# Reading a nanobody interface on a barstar-domain protein, one mutant at a time

The target is an Enterococcaceae protein containing a barstar (barnase inhibitor) domain, and the sequence here may cover only one domain of it. The binding site combines a strand near the N-terminus with helices and a loop toward the C-terminus. The binder is a 121-residue nanobody. Nothing here is measured: the structures are computed, and every effect on binding is a prediction.

Target sequence: MKNQIKRISLQEESKIKSELRIEGYFVTEINATALTDDKTYLAEMKRAFEYNGNIENFNWLDDVMTDLYWLKNDKGYILFINNAQSIVYPYPENAPNNFSRVLFWMEFWEEEVENVVMGGKKKKFDVYLVY

Starting nanobody: QVQLVESGGGLVQAGGSLRLSCAASGFTHEILNEHWYRQAPGKEREWVAAIILETGEIHYADSVKGRFTISRDNAKNTVYLQMNSLKPEDTAVYYCNVFELTDDGLIYLYWGQGTQVTVSS

Folding the sequences together gives this model.
Amino acid sequence: MKNQIKRISLQEESKIKSELRIEGYFVTEINATALTDDKTYLAEMKRAFEYNGNIENFNWLDDVMTDLYWLKNDKGYILFINNAQSIVYPYPENAPNNFSRVLFWMEFWEEEVENVVMGGKKKKFDVYLVY
Amino acid sequence: QVQLVESGGGLVQAGGSLRLSCAASGFTHEILNEHWYRQAPGKEREWVAAIILETGEIHYADSVKGRFTISRDNAKNTVYLQMNSLKPEDTAVYYCNVFELTDDGLIYLYWGQGTQVTVSS
């Protein structure tokens, strides 16, 4: 299984979301323009992945994003990033590797989950960049 | 066989300057953006600067604004990082990174091998 990043147009987004939901994936979205500082980044990811607990820093966020048990989805996770030209830059200055955290989560679900979690299973974690 | 080759690192005294180069070859699809990152021993990799090829936008991390300048030579397919007023905390391995967009919409990321910058006090 290879988790992928794909650029799509706004015109394609609705159809692709619908197809992925019908296939049984957890489909969510964020707006890259809302990622203006650490607090908004943490809040947006918390909302998008339906986490009800506290997230005070990026290490907690990484723990949350490499768990996702509450979503109860065996197939995997699909993240749409709207206004994706902003994901490249600007980032909030004190979170300069925010896209690399997404890459880390994608790599975790692609491979590392089976190495570090007892009974862990690989899942899809794909990212769609909507321009 | 995409290759990114960094060069220009070395040892320099605080207050000095270095110019890093990242020569890109073997790309067959569109390059979206180019970045410089750095990693000091025992620390996470830190974003430093970016150039967005679609728009020409240039962005810097706050820690380097006013001291570092990213630029590009399109004819040589080479991105540069001019580093002035260097400080010991700038000591790190510096990496270039490129996002490639393929015809079917996939995005691939490539990293160079890195070049060491050491700033002595």

Numbering is sequential along each chain, without an antibody scheme. Target residues are labelled as such, and all others are the nanobody's. At the start, CDR3 makes backbone hydrogen bonds to target Ile5 and Arg7, while CDR1 and CDR2 meet target Tyr89. Each mutant is made from the running best and compared with it.

## Phe99→Trp and Leu106→Phe

Both positions are in CDR3, where Phe99 rests on the target's own Phe99 and Leu106 lies against target Gln4 and Lys6. The double mutant scores above the starting design and becomes the running best. Both new side chains keep the same partners. Larger rings may bury more surface, though neither mutation can be credited alone.

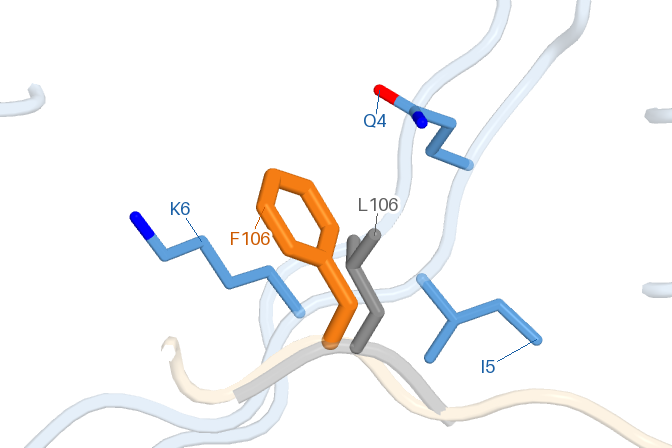
Leu106→Phe beside target Gln4, Ile5 and Lys6, with the old side chain gray, the new one orange and the target blue. These views use one predicted model apiece and draw its polar contacts as dashes; the discussion ignores those that don't recur across predictions.

## His59→Phe and Trp99→Phe

His59 in CDR2 touches target Tyr89, and Trp99 contacts target Phe99. With both changed, the modelled interface deteriorates. The phenylalanines retain those partners, so the contacts offer no explanation. The loss could come from the smaller ring at 99, the missing polar ring at 59, or both.

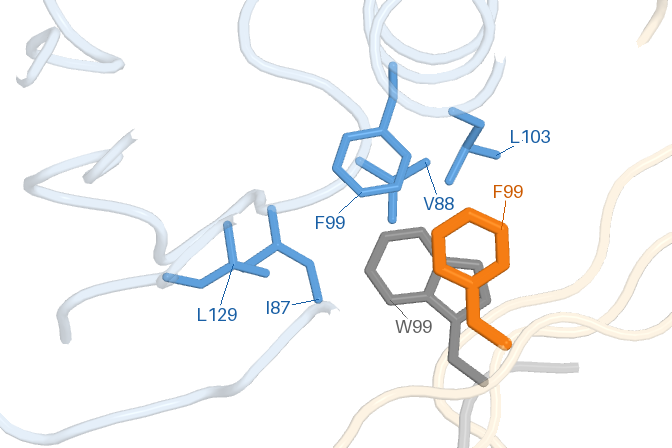
Trp99→Phe among target Ile87, Val88, Phe99, Leu103 and Leu129.

## Asn33→Asp

Asn33 in CDR1 sits against target Val88. This mutant is far less likely to bind, by the model, which cannot place it reliably on the target. Aspartate has nearly the shape of asparagine, so the likely problem is a negative charge beside a hydrophobic side chain.

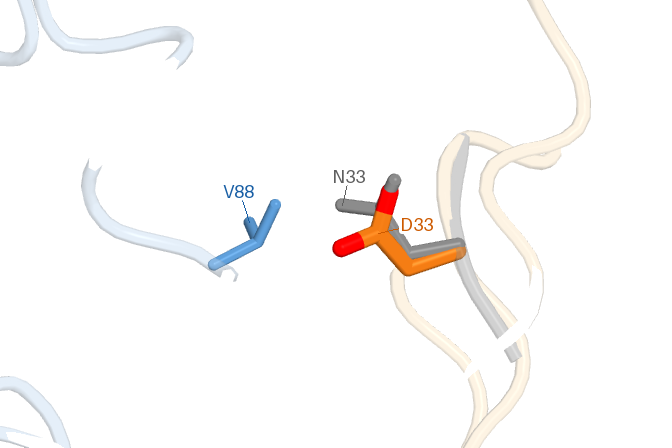
Asn33→Asp near target Val88, with the mutant laid onto the earlier design's pose.

## Phe106→Thr and Leu109→Trp

In CDR3, Phe106 covers target Gln4 and Lys6, while Leu109 meets target Leu103. The mutant scores about level with the running best and is not kept.

The nanobody shifts position. Thr106 touches target Gln4 and hydrogen bonds to target Lys6. Trp109 spreads over target Ile5, Leu103, Met106 and Glu107, hydrogen bonding to the last. Framework Tyr37 gains target Ser100 and Trp99 gains target Ile5, but framework Glu44 approaches the like-charged target Asp62. That repulsion may offset some of the added packing.

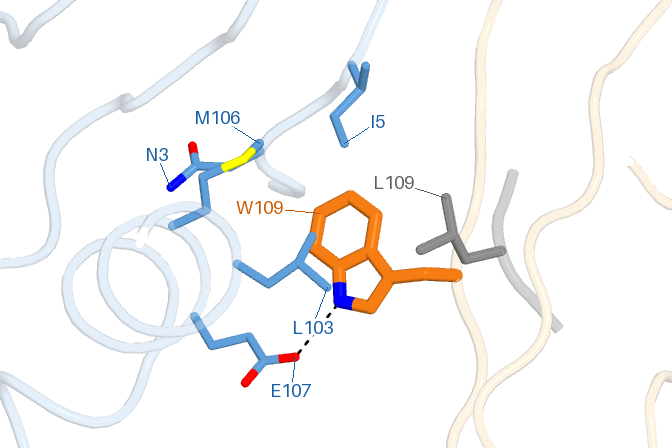
Leu109→Trp with target Ile5, Leu103, Met106 and Glu107.

## Phe106→Ile

Phe106, still against target Gln4 and Lys6, now changes alone. The mutation is computed to be favorable, and Ile106 joins the running best. Its partners are unchanged. One plausible reason is that β-branched residues favor extended backbone, which would suit a position between Gly105 and Ile107, both hydrogen bonded to the target strand.

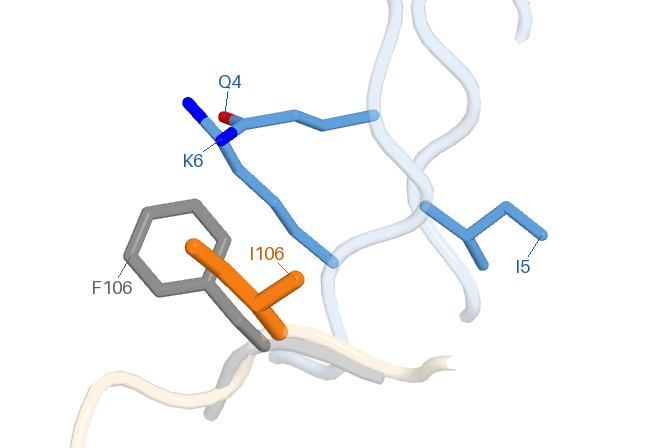
Phe106→Ile alongside target Gln4, Ile5 and Lys6.

## Leu101→Val

Leu101 in CDR3 leans on target Arg7, whose side chain offers a hydrocarbon stem as well as a charge. Valine scores below the running best. It only grazes the arginine, and Ile106 loses target Gln4. The shorter side chain probably lacks the reach to support this part of the loop.

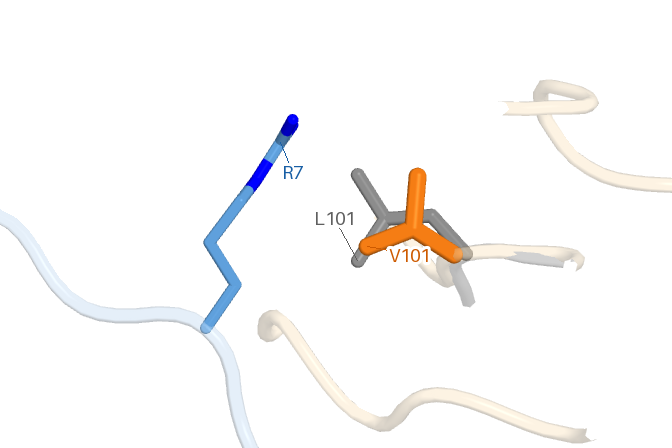
Leu101→Val next to target Arg7.

## Ile52→Asp

In the running best, Ile52 of CDR2 makes only glancing contact with target Val88 and Tyr89. The modelled interface improves, and Asp52 is carried forward.

The aspartate packs against target Tyr89 and hydrogen bonds to it. Asn33 moves from target Val88 to that tyrosine, and Ala50 also gains contact with it as framework Trp47 lets go. A carboxylate is a good acceptor for a tyrosine hydroxyl, so a specific polar interaction seems to have replaced an underused hydrophobic side chain.

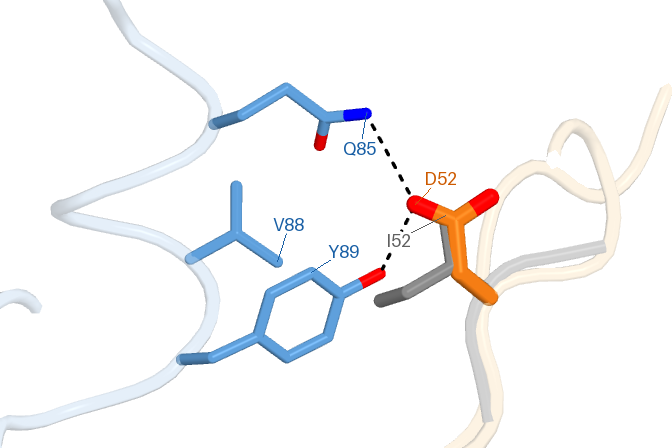
Ile52→Asp with target Gln85, Val88 and Tyr89.

## Asn33→Tyr

Asn33 now lies against target Tyr89. With tyrosine here, the nanobody is less likely to bind, by the model. Tyr33 reaches target Val88 and hydrogen bonds to target Tyr131, and Trp47 regains target Tyr89. However, Asp52 loses both its packing and its hydrogen bond to target Tyr89. The bulky ring apparently disrupts a better arrangement than it creates.

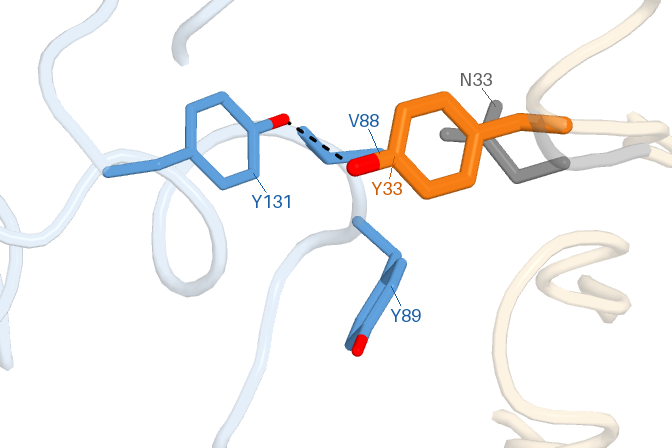
Asn33→Tyr near target Val88, Tyr89 and Tyr131.

## His35→Gly and Gly105→Tyr

His35 in CDR1 contacts target Val88 and Tyr89, and Gly105 in CDR3 makes a backbone hydrogen bond with target Arg7. The pair is computed to be strongly unfavorable, and no dependable pose emerges. Removing the histidine may leave a cavity, while tyrosine may obstruct a backbone shape that glycine allows. Either could be responsible.

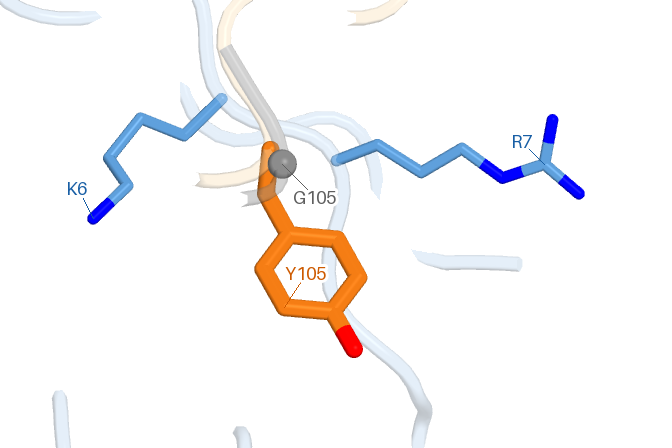
Gly105→Tyr by target Lys6 and Arg7, with the mutant placed on the earlier design's pose.

## Leu101→Ile and Leu109→Ile

Leu101 touches target Arg7, and Leu109 touches target Phe99 and Leu103. The modelled interface is essentially no better or worse, so both leucines stay. The isoleucines keep those partners, with Ile109 adding target Ile5 while Ile107 loses its packing on target Arg7. Preserving size and hydrophobicity seems enough here, at least for the pair.

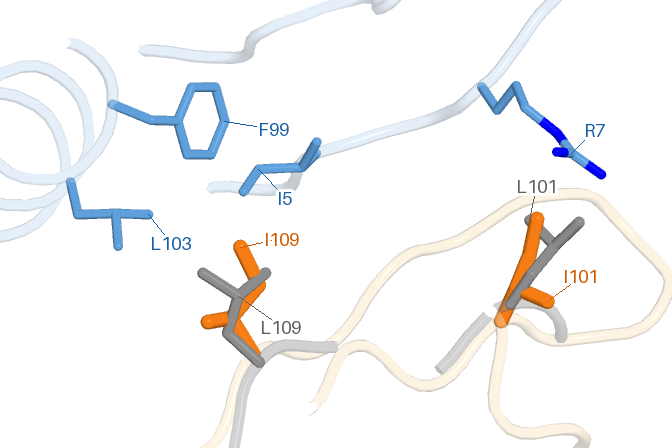
Leu101→Ile and Leu109→Ile with target Ile5, Arg7, Phe99 and Leu103.

## Trp99→Asn and Leu101→Ser

Trp99 now spans target Val88, Phe99 and Leu129, with Leu101 nearby on target Arg7. This mutant scores far below the running best, and its position on the target is uncertain. Both replacements are smaller and polar, which probably strips CDR3 of much of its hydrophobic contact, though their shares cannot be separated.

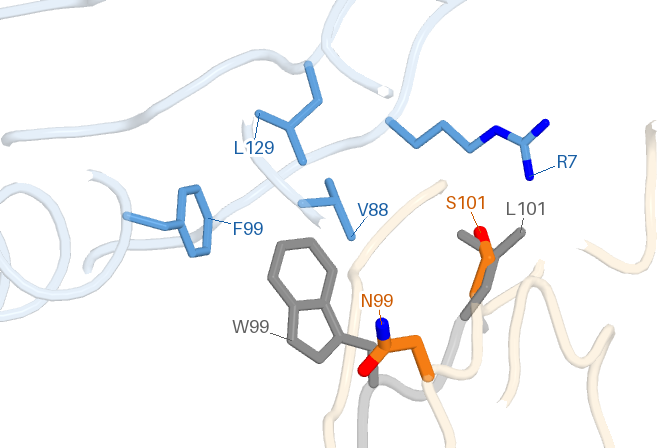
Trp99→Asn and Leu101→Ser with target Arg7, Val88, Phe99 and Leu129.

## Ile51→Pro

Ile51 in CDR2 only brushes target Tyr89. On mutation, the modelled interface deteriorates sharply. Pro51 has no consistent target contact, and the nanobody shifts. Trp47 leaves target Pro90, Asp52 loses its hydrogen bond to target Tyr89, and Glu54 loses its salt bridge to target Arg7. Proline restricts the backbone and lacks an amide hydrogen, so it likely distorts the strand that positions these residues.

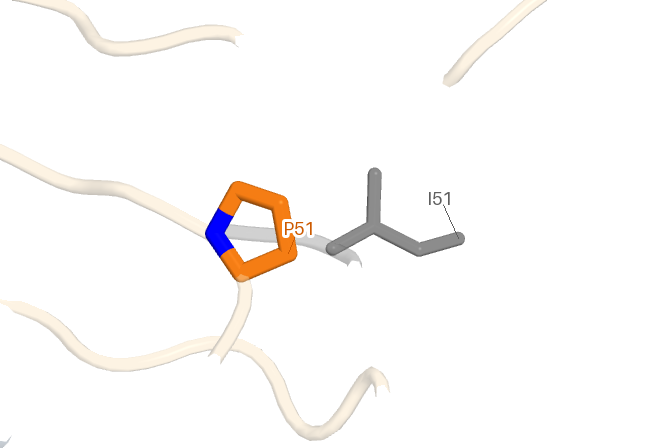
Ile51→Pro, with no target residue close enough to be drawn.

## Trp99→Lys

Here Trp99 alone is replaced, on the patch formed by target Val88, Phe99 and Leu129. The model finds the mutant much less likely to bind and gives it no trustworthy pose. A flexible, charged chain is presumably a poor substitute for a broad ring among nonpolar residues.

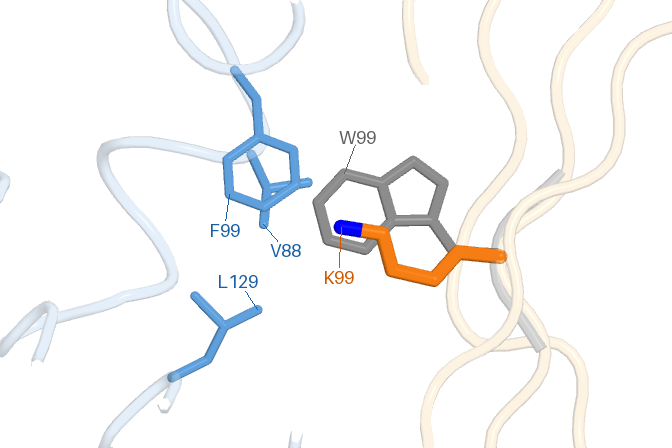
Trp99→Lys near target Val88, Phe99 and Leu129, with the mutant overlaid on the earlier design's pose.

## His35→Ile

His35 touches both target Val88 and Tyr89. Isoleucine is computed to be unfavorable. It keeps only the valine, and Asn33 and Asp52 also stop packing on the tyrosine. Trp47 gains target Tyr89 and a hydrogen bond to the backbone of target Val88, evidently without compensating. The flat histidine ring may help hold the tyrosine among its neighbors.

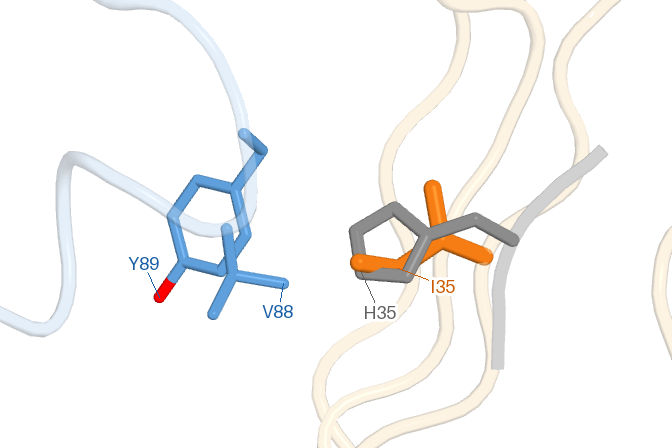
His35→Ile beside target Val88 and Tyr89.

## Ala50→Met

Ala50 in CDR2 presents its methyl group to target Tyr89. The methionine mutant scores below the running best. Met50 still touches the tyrosine, but Asn33 and His35 no longer do, suggesting that the longer side chain crowds them out.

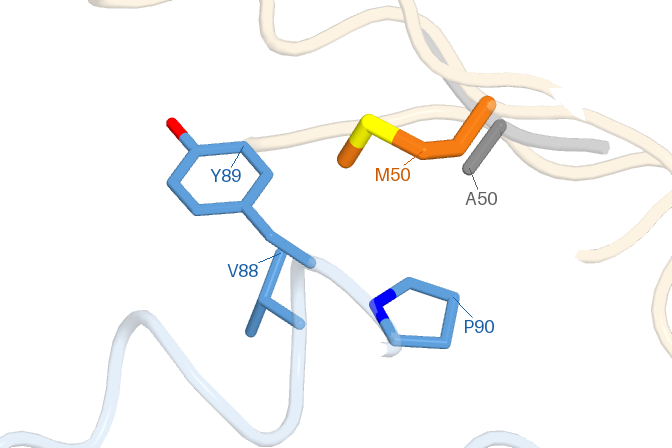
Ala50→Met with target Val88, Tyr89 and Pro90.

## Leu109→Lys

Leu109 rests on target Phe99 and Leu103. Lysine makes binding far less likely, by the model. It holds on to the leucine but loses the phenylalanine. As at position 99, a charge on this hydrophobic face is probably costly.

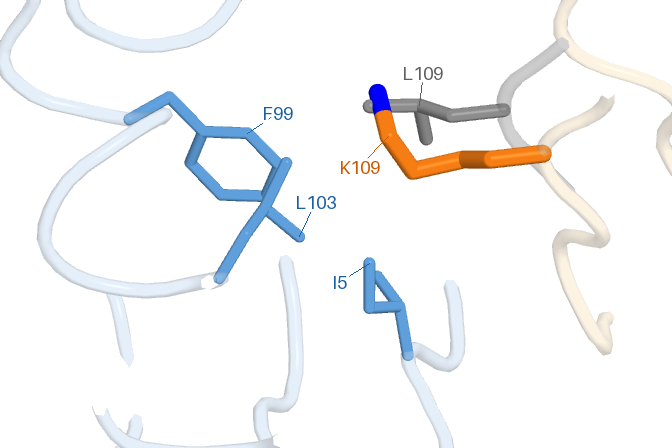
Leu109→Lys near target Ile5, Phe99 and Leu103.

## Ile107→Leu

Ile107 in CDR3 makes a backbone hydrogen bond with target Ile5 and packs against target Ile5 and Arg7. The swap is computed to be highly unfavorable.

Leu107 keeps its hydrogen bond and packing with target Ile5, but trades target Arg7 for target Leu129. The pose moves, bringing Trp99 onto target Ile5. These changes hardly explain so large a drop, although losing β-branching within the paired strand may contribute.

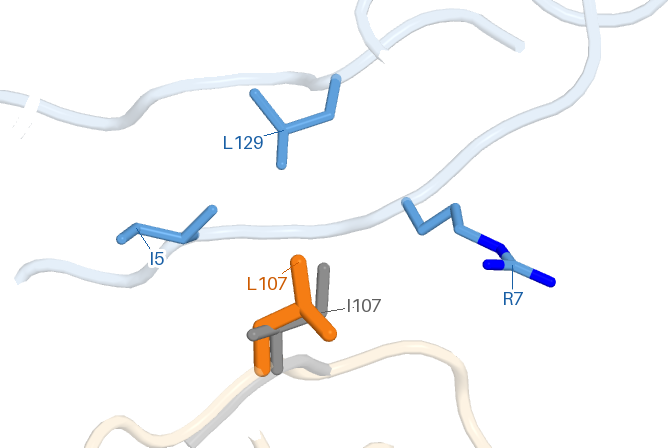
Ile107→Leu among target Ile5, Arg7 and Leu129.

## Trp99→Phe and Leu109→Val

Trp99 covers target Val88, Phe99 and Leu129, and Leu109 contacts target Phe99 and Leu103. Together the mutations score far below the running best. The new phenylalanine touches only target Phe99, and the valine only target Leu103. Both remain hydrophobic, so the likely problem is that the smaller pair underfills the patch.

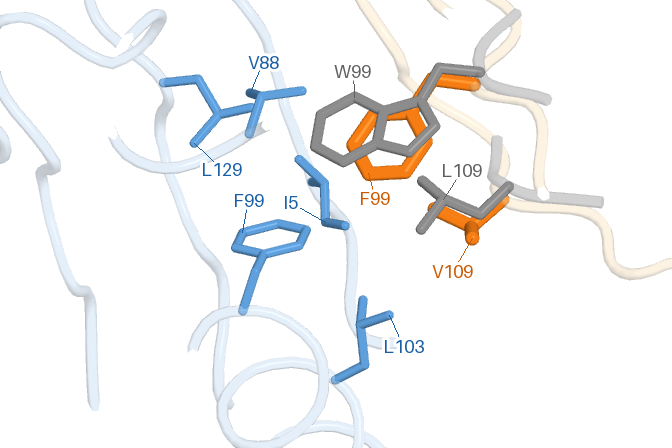
Trp99→Phe and Leu109→Val with target Ile5, Val88, Phe99, Leu103 and Leu129.

## The final design

The overall best carries Ile52→Asp, Phe99→Trp and Leu106→Ile. The model rates it far more likely to bind than the starting nanobody, with moderate confidence in the predicted interface.

Final sequence: QVQLVESGGGLVQAGGSLRLSCAASGFTHEILNEHWYRQAPGKEREWVAAIDLETGEIHYADSVKGRFTISRDNAKNTVYLQMNSLKPEDTAVYYCNVWELTDDGIIYLYWGQGTQVTVSS

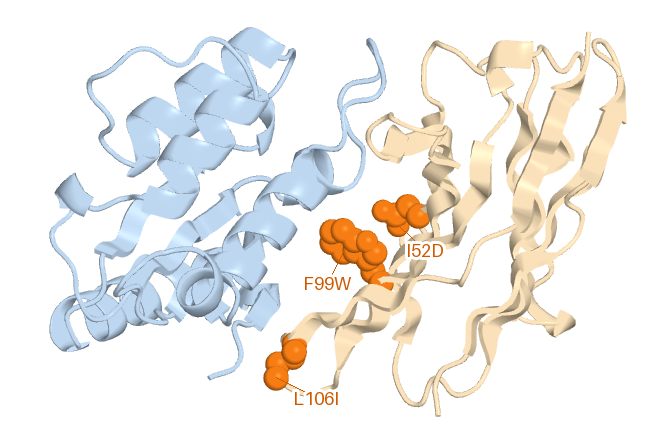
The whole final complex, with the target pale blue, the nanobody pale orange and the side chains that differ from the start shown as orange spheres.

## What this target wants from a binder

On the hydrophobic face formed by target Val88, Phe99, Leu103 and Leu129, the predictions favor tryptophan at nanobody position 99 and a hydrophobic residue of at least leucine's size at 109. Avoid lysine at either position, and avoid shrinking both together.

Along the strand from target Gln4 to Arg7, they favor backbone pairing through Gly105 and Ile107, with isoleucine at 106 and a side chain as large as leucine at 101. Even leucine is a poor stand-in at 107.

Around target Tyr89, they favor a hydrogen bond from Asp52, a small residue at 50, histidine at 35 and neutral, compact asparagine at 33, with His59 alongside. Avoid added bulk at 33 or 50, aspartate at 33 and proline at 51.

The modelled interface also includes salt bridges from Glu54 to target Arg7 and from Glu44 to target Arg101, plus contacts from Trp47 to target Pro90 and from Asp62 to target Pro92. None of these nanobody positions is mutated here, so their individual value is untested. Overall, the predictions favor mutations that improve local fit while leaving neighboring contacts in place.